# Minibinder design against a fibronectin type-III domain of collagen VII

## The starting design

The starting design is an 81-residue helical minibinder whose second and third helices lie across strands of a fibronectin type-III domain from the human collagen alpha-1(VII) chain.

Target sequence: PVRTVHVTQASSSSVTITWTRVPGATGYRVSWHSAHGPEKSQLVSGEATVAELDGLEPDTEYTVHVRAHVAGVDGPPASVVVRTAPEP

Starting binder sequence: SSKKAKKFYLKKLEKGLREAKNPQIKKLARNAINLIKKSNSAEKMRGLVELLADAVEDDGEKNPKEKEYKRFYEFLEGVLA

Here is the predicted structure of the unmutated complex.
Amino acid sequence: PVRTVHVTQASSSSVTITWTRVPGATGYRVSWHSAHGPEKSQLVSGEATVAELDGLEPDTEYTVHVRAHVAGVDGPPASVVVRTAPEP
Amino acid sequence: SSKKAKKFYLKKLEKGLREAKNPQIKKLARNAINLIKKSNSAEKMRGLVELLADAVEDDGEKNPKEKEYKRFYEFLEGVLA
């Protein structure tokens, strides 16, 4: 399963995260939400360890989840909390 | 063969994408299609369809009034059958 998720960059509208690669992962499901909006998600390659989340609201706290898919089984998510920058 | 698997999955998923109305379903389907196009393994391609099905099922559970999630999940189960 995904063990760690880190924020490497956060702007007023985007966040970049990384995670520790899961050997054999077919892919990852990256999801995020704030207190004010619906949960959004995207699918990324099993070869990926980085994702960029776009279209975020400024000065807003998001919870981001990353879940690996290996051999037809989803693992538990790893999570990180990040706040986007205020609008410049 | 992986070429046959790719043609099969892309044909099915592209049809599903054309018929889908829900923006989140369309986004997830496009994600899966792009990943399958880059794959050379039938096992990974099937895994990507399974990943798509899991995502649609989860979103459907969080949005039970949105009936398209259940219909699309059932479509994907048929692709995986």

From helix 2, L28, N31 and L35 pack against target L43. N31 also hydrogen-bonds to that residue's backbone, and Q24 to target S41. From helix 3, L48 rests on target T26, L51 and L52 on target L43, and A55 on target R29, while K62 forms a salt bridge with target E39.

All structures and changes in binding described here come from a model that scores predicted interfaces, and none is measured. Each trial alters the baseline, the best design up to that point, and changes always refer to binder residues.

## Helix 2 and the strand around target L43

Trial 1 makes A32L, and the modelled interface deteriorates sharply. A32 only grazes target L43, and with leucine the model cannot place the binder reliably. The larger side chain may crowd a spot that has room for little more than a methyl group.

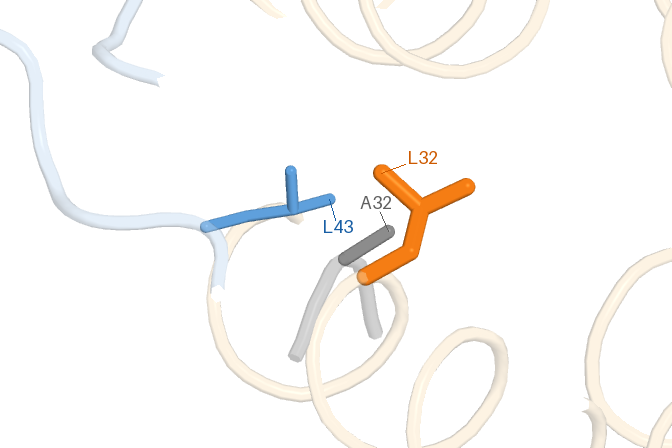
A32L overlaid on the baseline pose beside target L43, with the old side chain gray, the new one orange and target residues blue. Each close-up shows one of several predicted models, with close polar atoms joined by dashes; the text goes by what most predictions agree on, which may be fewer bonds.

In trial 2, L28Y+L35M+A55S is superior by the score and becomes the baseline. Binder Y28 covers target S41 as well as L43, plausibly because a ring offers more surface. M35 keeps the leucine's contacts with target L43, V44 and S45, and S55 stays against target R29. Binder K27 now touches target Q42, and Q24 exchanges its original hydrogen bond to target S41 for packing and a backbone bond. No single change can be credited.

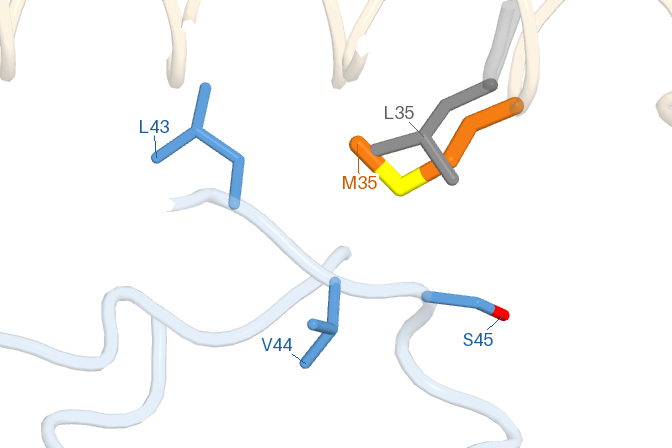
L35M against target L43, V44 and S45.

## Helix 3 and the neighbouring contacts

Trial 3, M35L+L51F+K62H, is far inferior by the score. In the baseline, M35 lies along target L43 to S45, L51 touches target G27, L43 and H69, and K62 pairs with target E39. The variant has no dependable pose, so the responsible change cannot be identified.

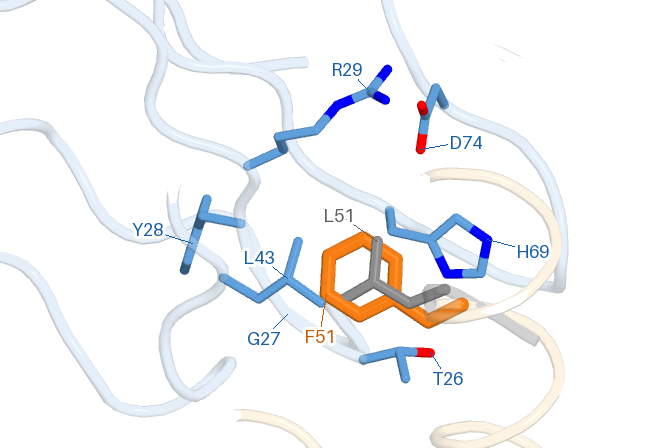
L51F among target T26, G27, Y28, R29, L43 and H69.

With K11E+Q24E+K62H in trial 4, the modelled interface deteriorates badly and the placement becomes uncertain. K11 has no lasting target contact, but Q24 bonds to the backbone of target S41. Glutamate cannot donate a hydrogen bond as glutamine does, which may matter, although the lysine that pairs with target E39 is also gone.

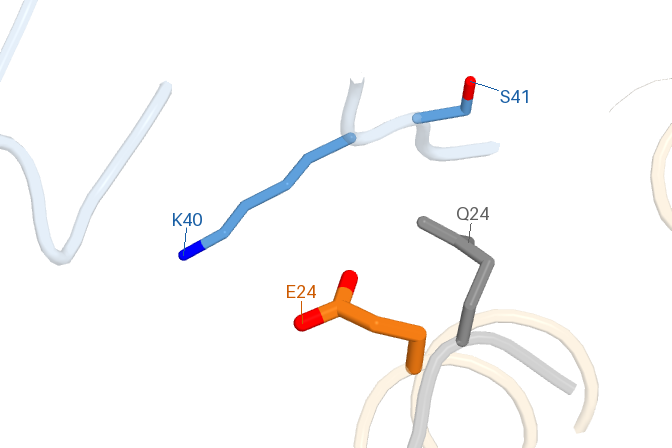
Q24E near target K40 and S41.

Trial 5 combines L51E+L52Y+D58E and is much inferior by the score, with no trustworthy pose. It puts a charge where L51 packs on target G27, L43 and H69, enlarges L52 beside target L43, and lengthens the acid that pairs with target R29. Burying a carboxylate against a leucine is one plausible cost.

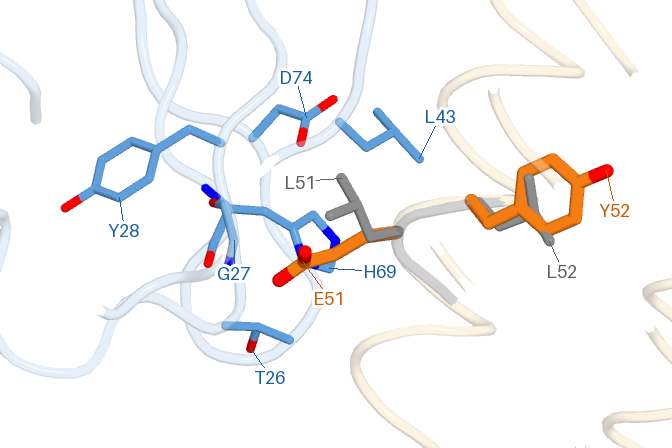
L51E+L52Y overlaid on the baseline pose near target G27, L43 and H69.

Trial 6 introduces L51F+D58N+K62H, and the modelled interface improves, making this the baseline. F51 keeps the leucine's three partners and adds target T26 and Y28. N58 and H62 make no sustained contacts, so the salt bridges to target R29 and E39 go, as does the proximity of K62 to the like-charged R29. Binder S55 shifts its packing to target L43 and hydrogen-bonds to R29, while binder Y28 reaches target Q42. Trial 3 shares L51F and K62H, which suggests that its result depends on having leucine at 35, aspartate at 58, or both.

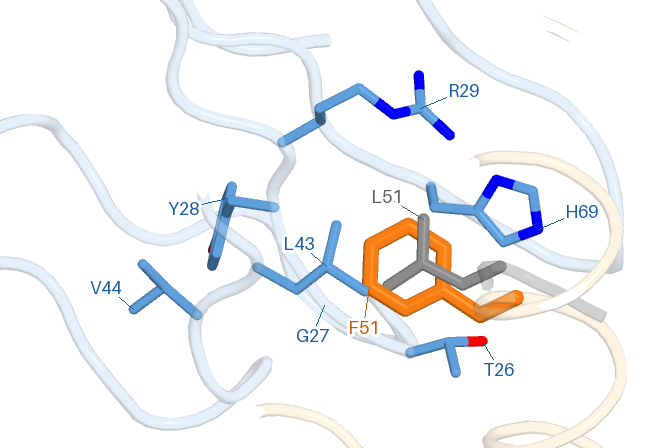
L51F with target T26, G27, Y28, L43 and H69.

The single reversal F51L in trial 7 is inferior by the score, so F51 stays. Leucine gives up target T26 and Y28, and binder S55 no longer packs on target L43. This isolates a benefit of phenylalanine. Its flat ring probably fills the space above target G27, which has no side chain, more fully than leucine can.

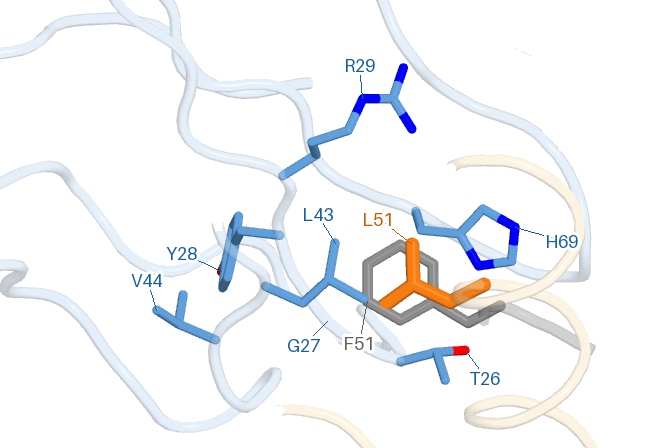
F51L beside target T26, G27, Y28, L43 and H69.

In trial 8, N31D+F51Y+S55N makes the modelled interface deteriorate severely, leaving no reliable pose. N31 bonds to the backbone of target L43, and aspartate lacks its donor group. Tyrosine adds a hydroxyl to the closely packed ring, and asparagine needs more room than S55 between target R29 and L43. Any of these could be responsible.

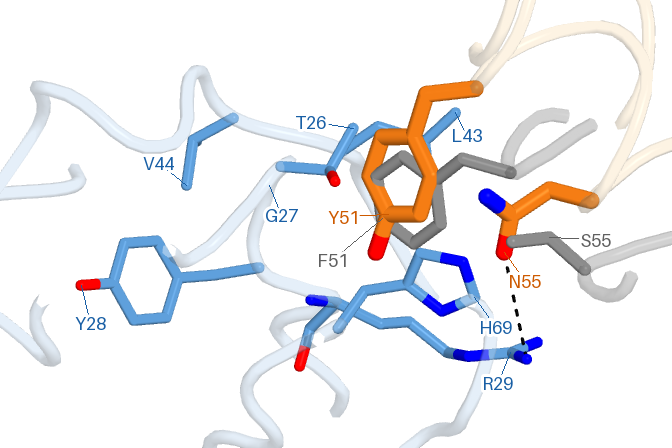
F51Y+S55N near target G27, R29, L43 and H69.

Trial 9 tests Q24A+L52Y+S55G, which is far inferior by the score and cannot be placed with confidence. It removes the side chains through which Q24 and S55 meet target S41 and R29. Glycine also tends to weaken a helix, and tyrosine adds bulk where L52 just brushes target L43.

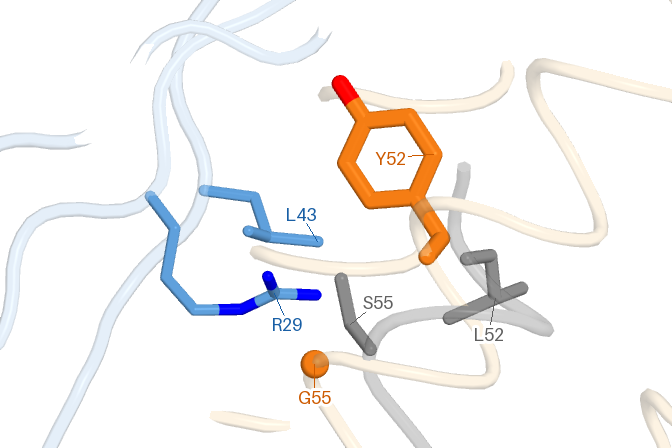
S55G+L52Y near target R29 and L43.

The changes in trial 10 are Y28L+F51Q+S55A, and the modelled interface deteriorates greatly. Both rings that contact target L43 are replaced, along with the hydroxyl that bonds to target R29. Leucine at 28 and alanine at 55 are present in the starting design, so the polar Q51 is a suspect, but the pose is too uncertain to confirm this.

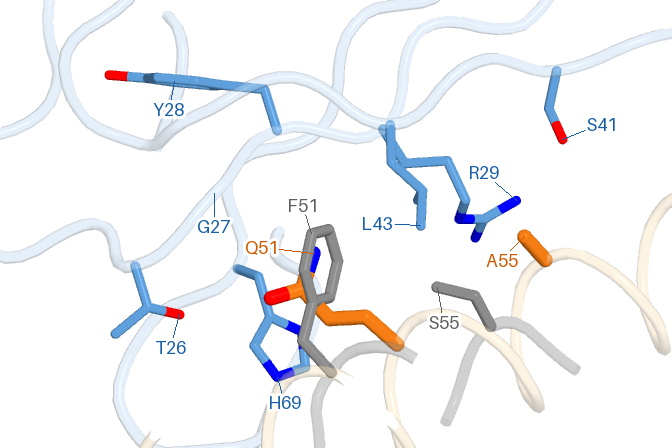
F51Q+S55A near target G27, R29, L43 and H69.

## Contacts around target S41, Q42 and H69

Trial 11, K27R+D54P+S55A, is inferior by the score by a wide margin, with no settled pose. In the baseline, K27 packs on target Q42, D54 hydrogen-bonds to target H69, and S55 to target R29. The changes remove both bonding groups, and proline is likely to distort helix 3.

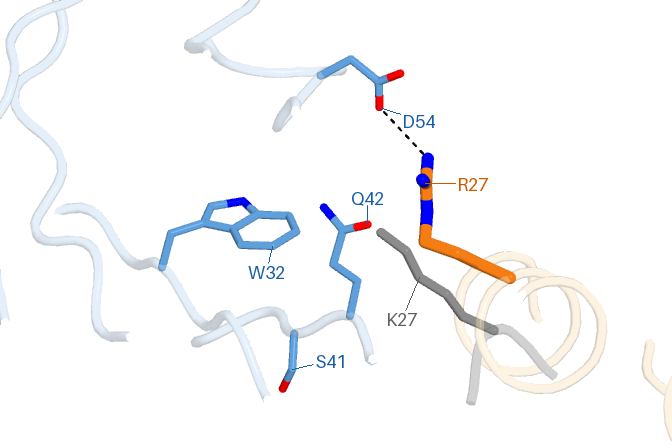
K27R near target W32, S41 and Q42.

Trial 12 makes K27R alone. The modelled interface improves, and this design becomes the baseline. Arginine keeps the packing on target Q42 and adds a hydrogen bond to the backbone of target S41. That bond seems to outweigh the nearby positive charge of target K40 and the loss of binder L48's contact with target T26. The result of trial 11 therefore probably traces to D54P, S55A or both.

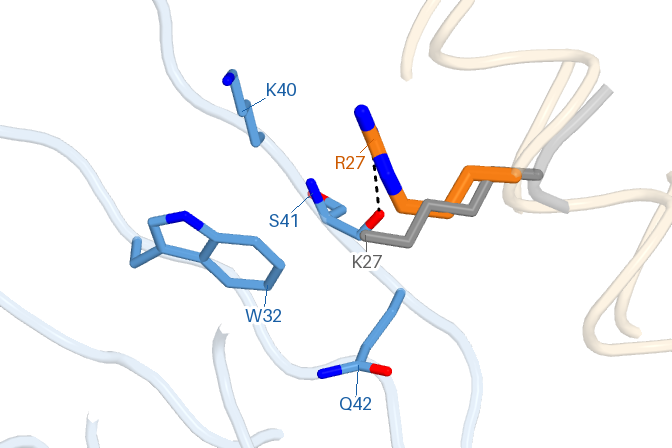
K27R with target K40, S41 and Q42.

In trial 13, F51L on this baseline is inferior by the score. The contacts with target T26 and Y28 disappear as in trial 7, and binder D54 and S55 stop packing on target H69 and L43, respectively. Binder Y28 gains a contact with target R29, evidently too little to compensate. The ring at 51 appears to help seat its neighbours too.

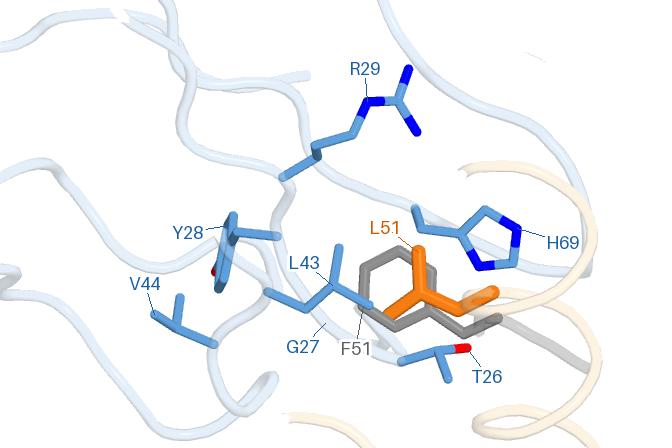
F51L among target T26, G27, Y28, L43 and H69.

With Q24L in trial 14, the modelled interface deteriorates steeply and the pose becomes unreliable. Q24 both packs on target S41 and bonds to its backbone. Leucine could supply packing but has no polar group, so the amide's hydrogen bond is probably what this position needs.

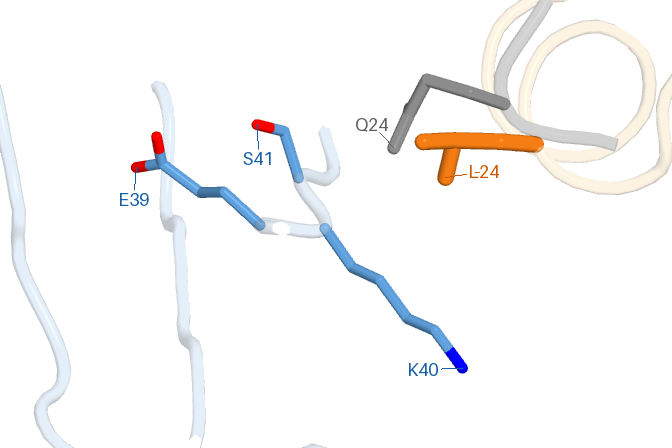
Q24L near target E39, K40 and S41.

## The packing around target L43

Trial 15, L52I, is far inferior by the score and yields no convincing pose. L52 makes only marginal contact with target L43, so its contacts do not explain an effect this large. Isoleucine branches closer to the backbone and may disturb the binder's own helix packing.

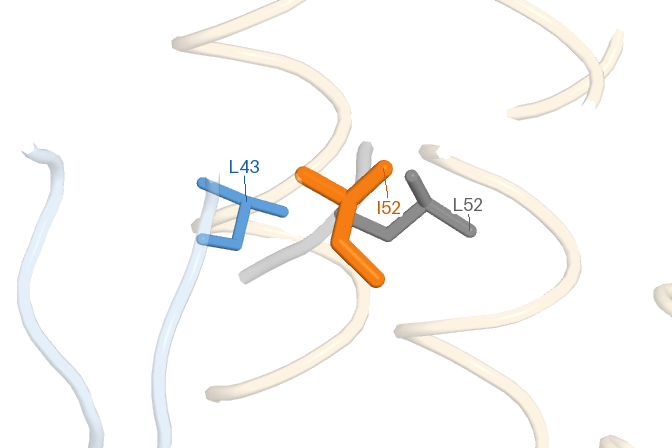
L52I beside target L43.

Trial 16 applies M35L+F51E+S55A, and the modelled interface deteriorates heavily, with no credible placement. M35, F51 and S55 all touch target L43 in the baseline. As in trial 5, a carboxylate on the patch around target G27 is a likely burden, though it is not isolated here either.

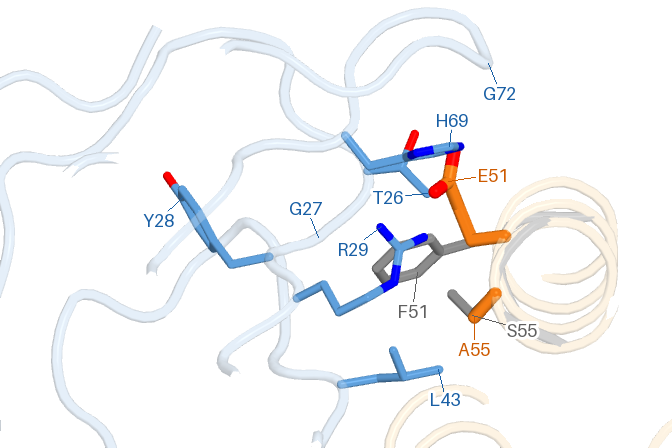
F51E+S55A overlaid on the baseline pose near target G27, R29, L43 and H69.

M35F, the sole change in trial 17, is greatly inferior by the score and leaves the binder's position in doubt. Methionine lies along target L43, V44 and S45, as leucine does in the starting design. This site seems to accommodate an aliphatic chain but not a broad, rigid ring.

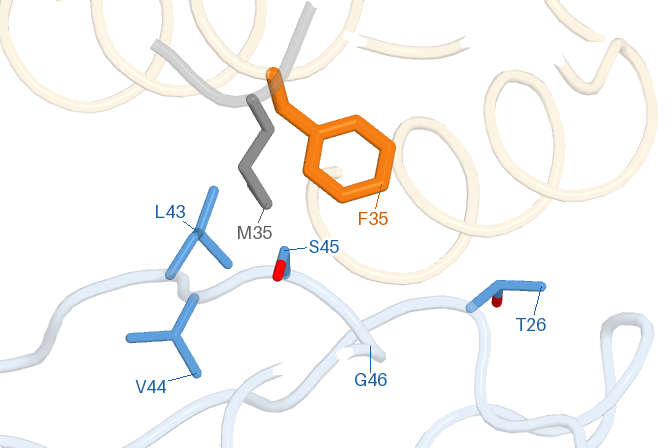
M35F near target L43, V44 and S45.

In trial 18, Q24Y+N31Q+S55Q causes a large deterioration in the modelled interface, and no firm pose emerges. The original residues hydrogen-bond to target S41, L43 and R29, respectively. Each replacement can still form such bonds but is longer, so its polar group may overshoot the partner.

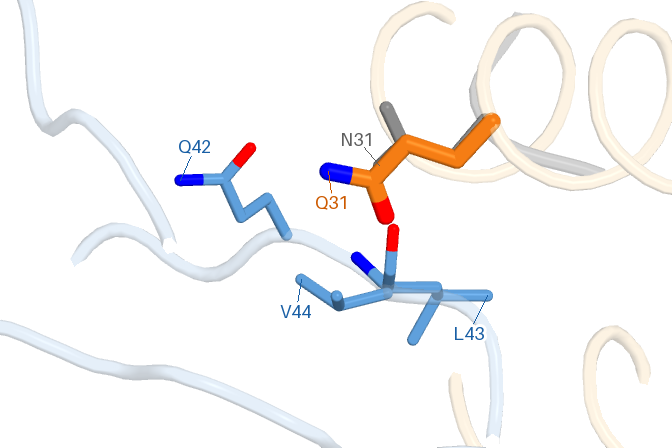
N31Q overlaid on the baseline pose beside target Q42, L43 and V44.

Trial 19 combines Q24L+F51R+L52I and is much inferior by the score, again without a dependable pose. It removes the amide at target S41 and puts a positive charge in place of the ring near target R29. Q24L and L52I each cause a large drop alone, so little can be concluded about R51.

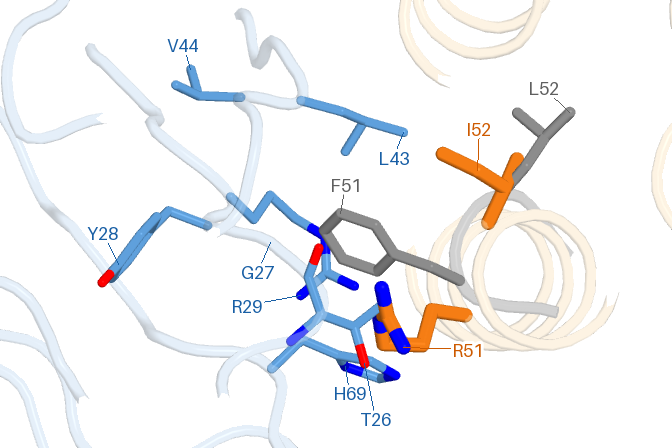
F51R+L52I overlaid on the baseline pose near target G27, R29, L43 and H69.

## The resulting complex

The best design is that of trial 12, which carries K27R+L28Y+L35M+L51F+A55S+D58N+K62H. It is far superior to the start by the score, and its interface is predicted with confidence.

Final binder sequence: SSKKAKKFYLKKLEKGLREAKNPQIKRYARNAINMIKKSNSAEKMRGLVEFLADSVENDGEHNPKEKEYKRFYEFLEGVLA

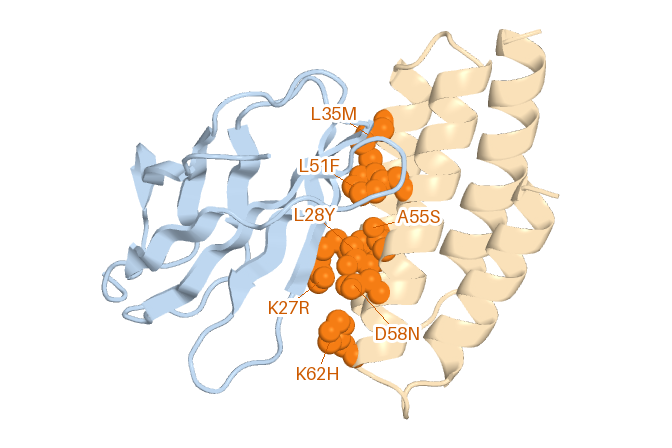
The whole final complex, with the target pale blue, the binder pale orange and side chains that differ from the start shown as orange spheres.

## What the predictions favor

The predictions favor close packing around target L43, bordered by hydrogen bonds. Phenylalanine at binder position 51 covers target T26 to Y28, L43 and H69, and is superior to leucine in both direct comparisons. Binder Y28 and M35 extend the packing along target S41 to S45, although neither is tested alone against leucine.

The backbone of that target strand suits polar side chains of the appropriate reach: binder Q24 and R27 at S41, and N31 at L43. On helix 3, D54 bonds to target H69 and the small S55 to target R29, though their separate contributions are unknown. The salt bridges from binder positions 58 and 62 appear dispensable.

The clearest things to avoid, each tested singly, are leucine at binder position 24 or 32, phenylalanine at 35 and isoleucine at 52. Polar or charged residues at 51 and proline or glycine in helix 3 also appear unfavorable for predicted binding, but that evidence comes only from combined changes.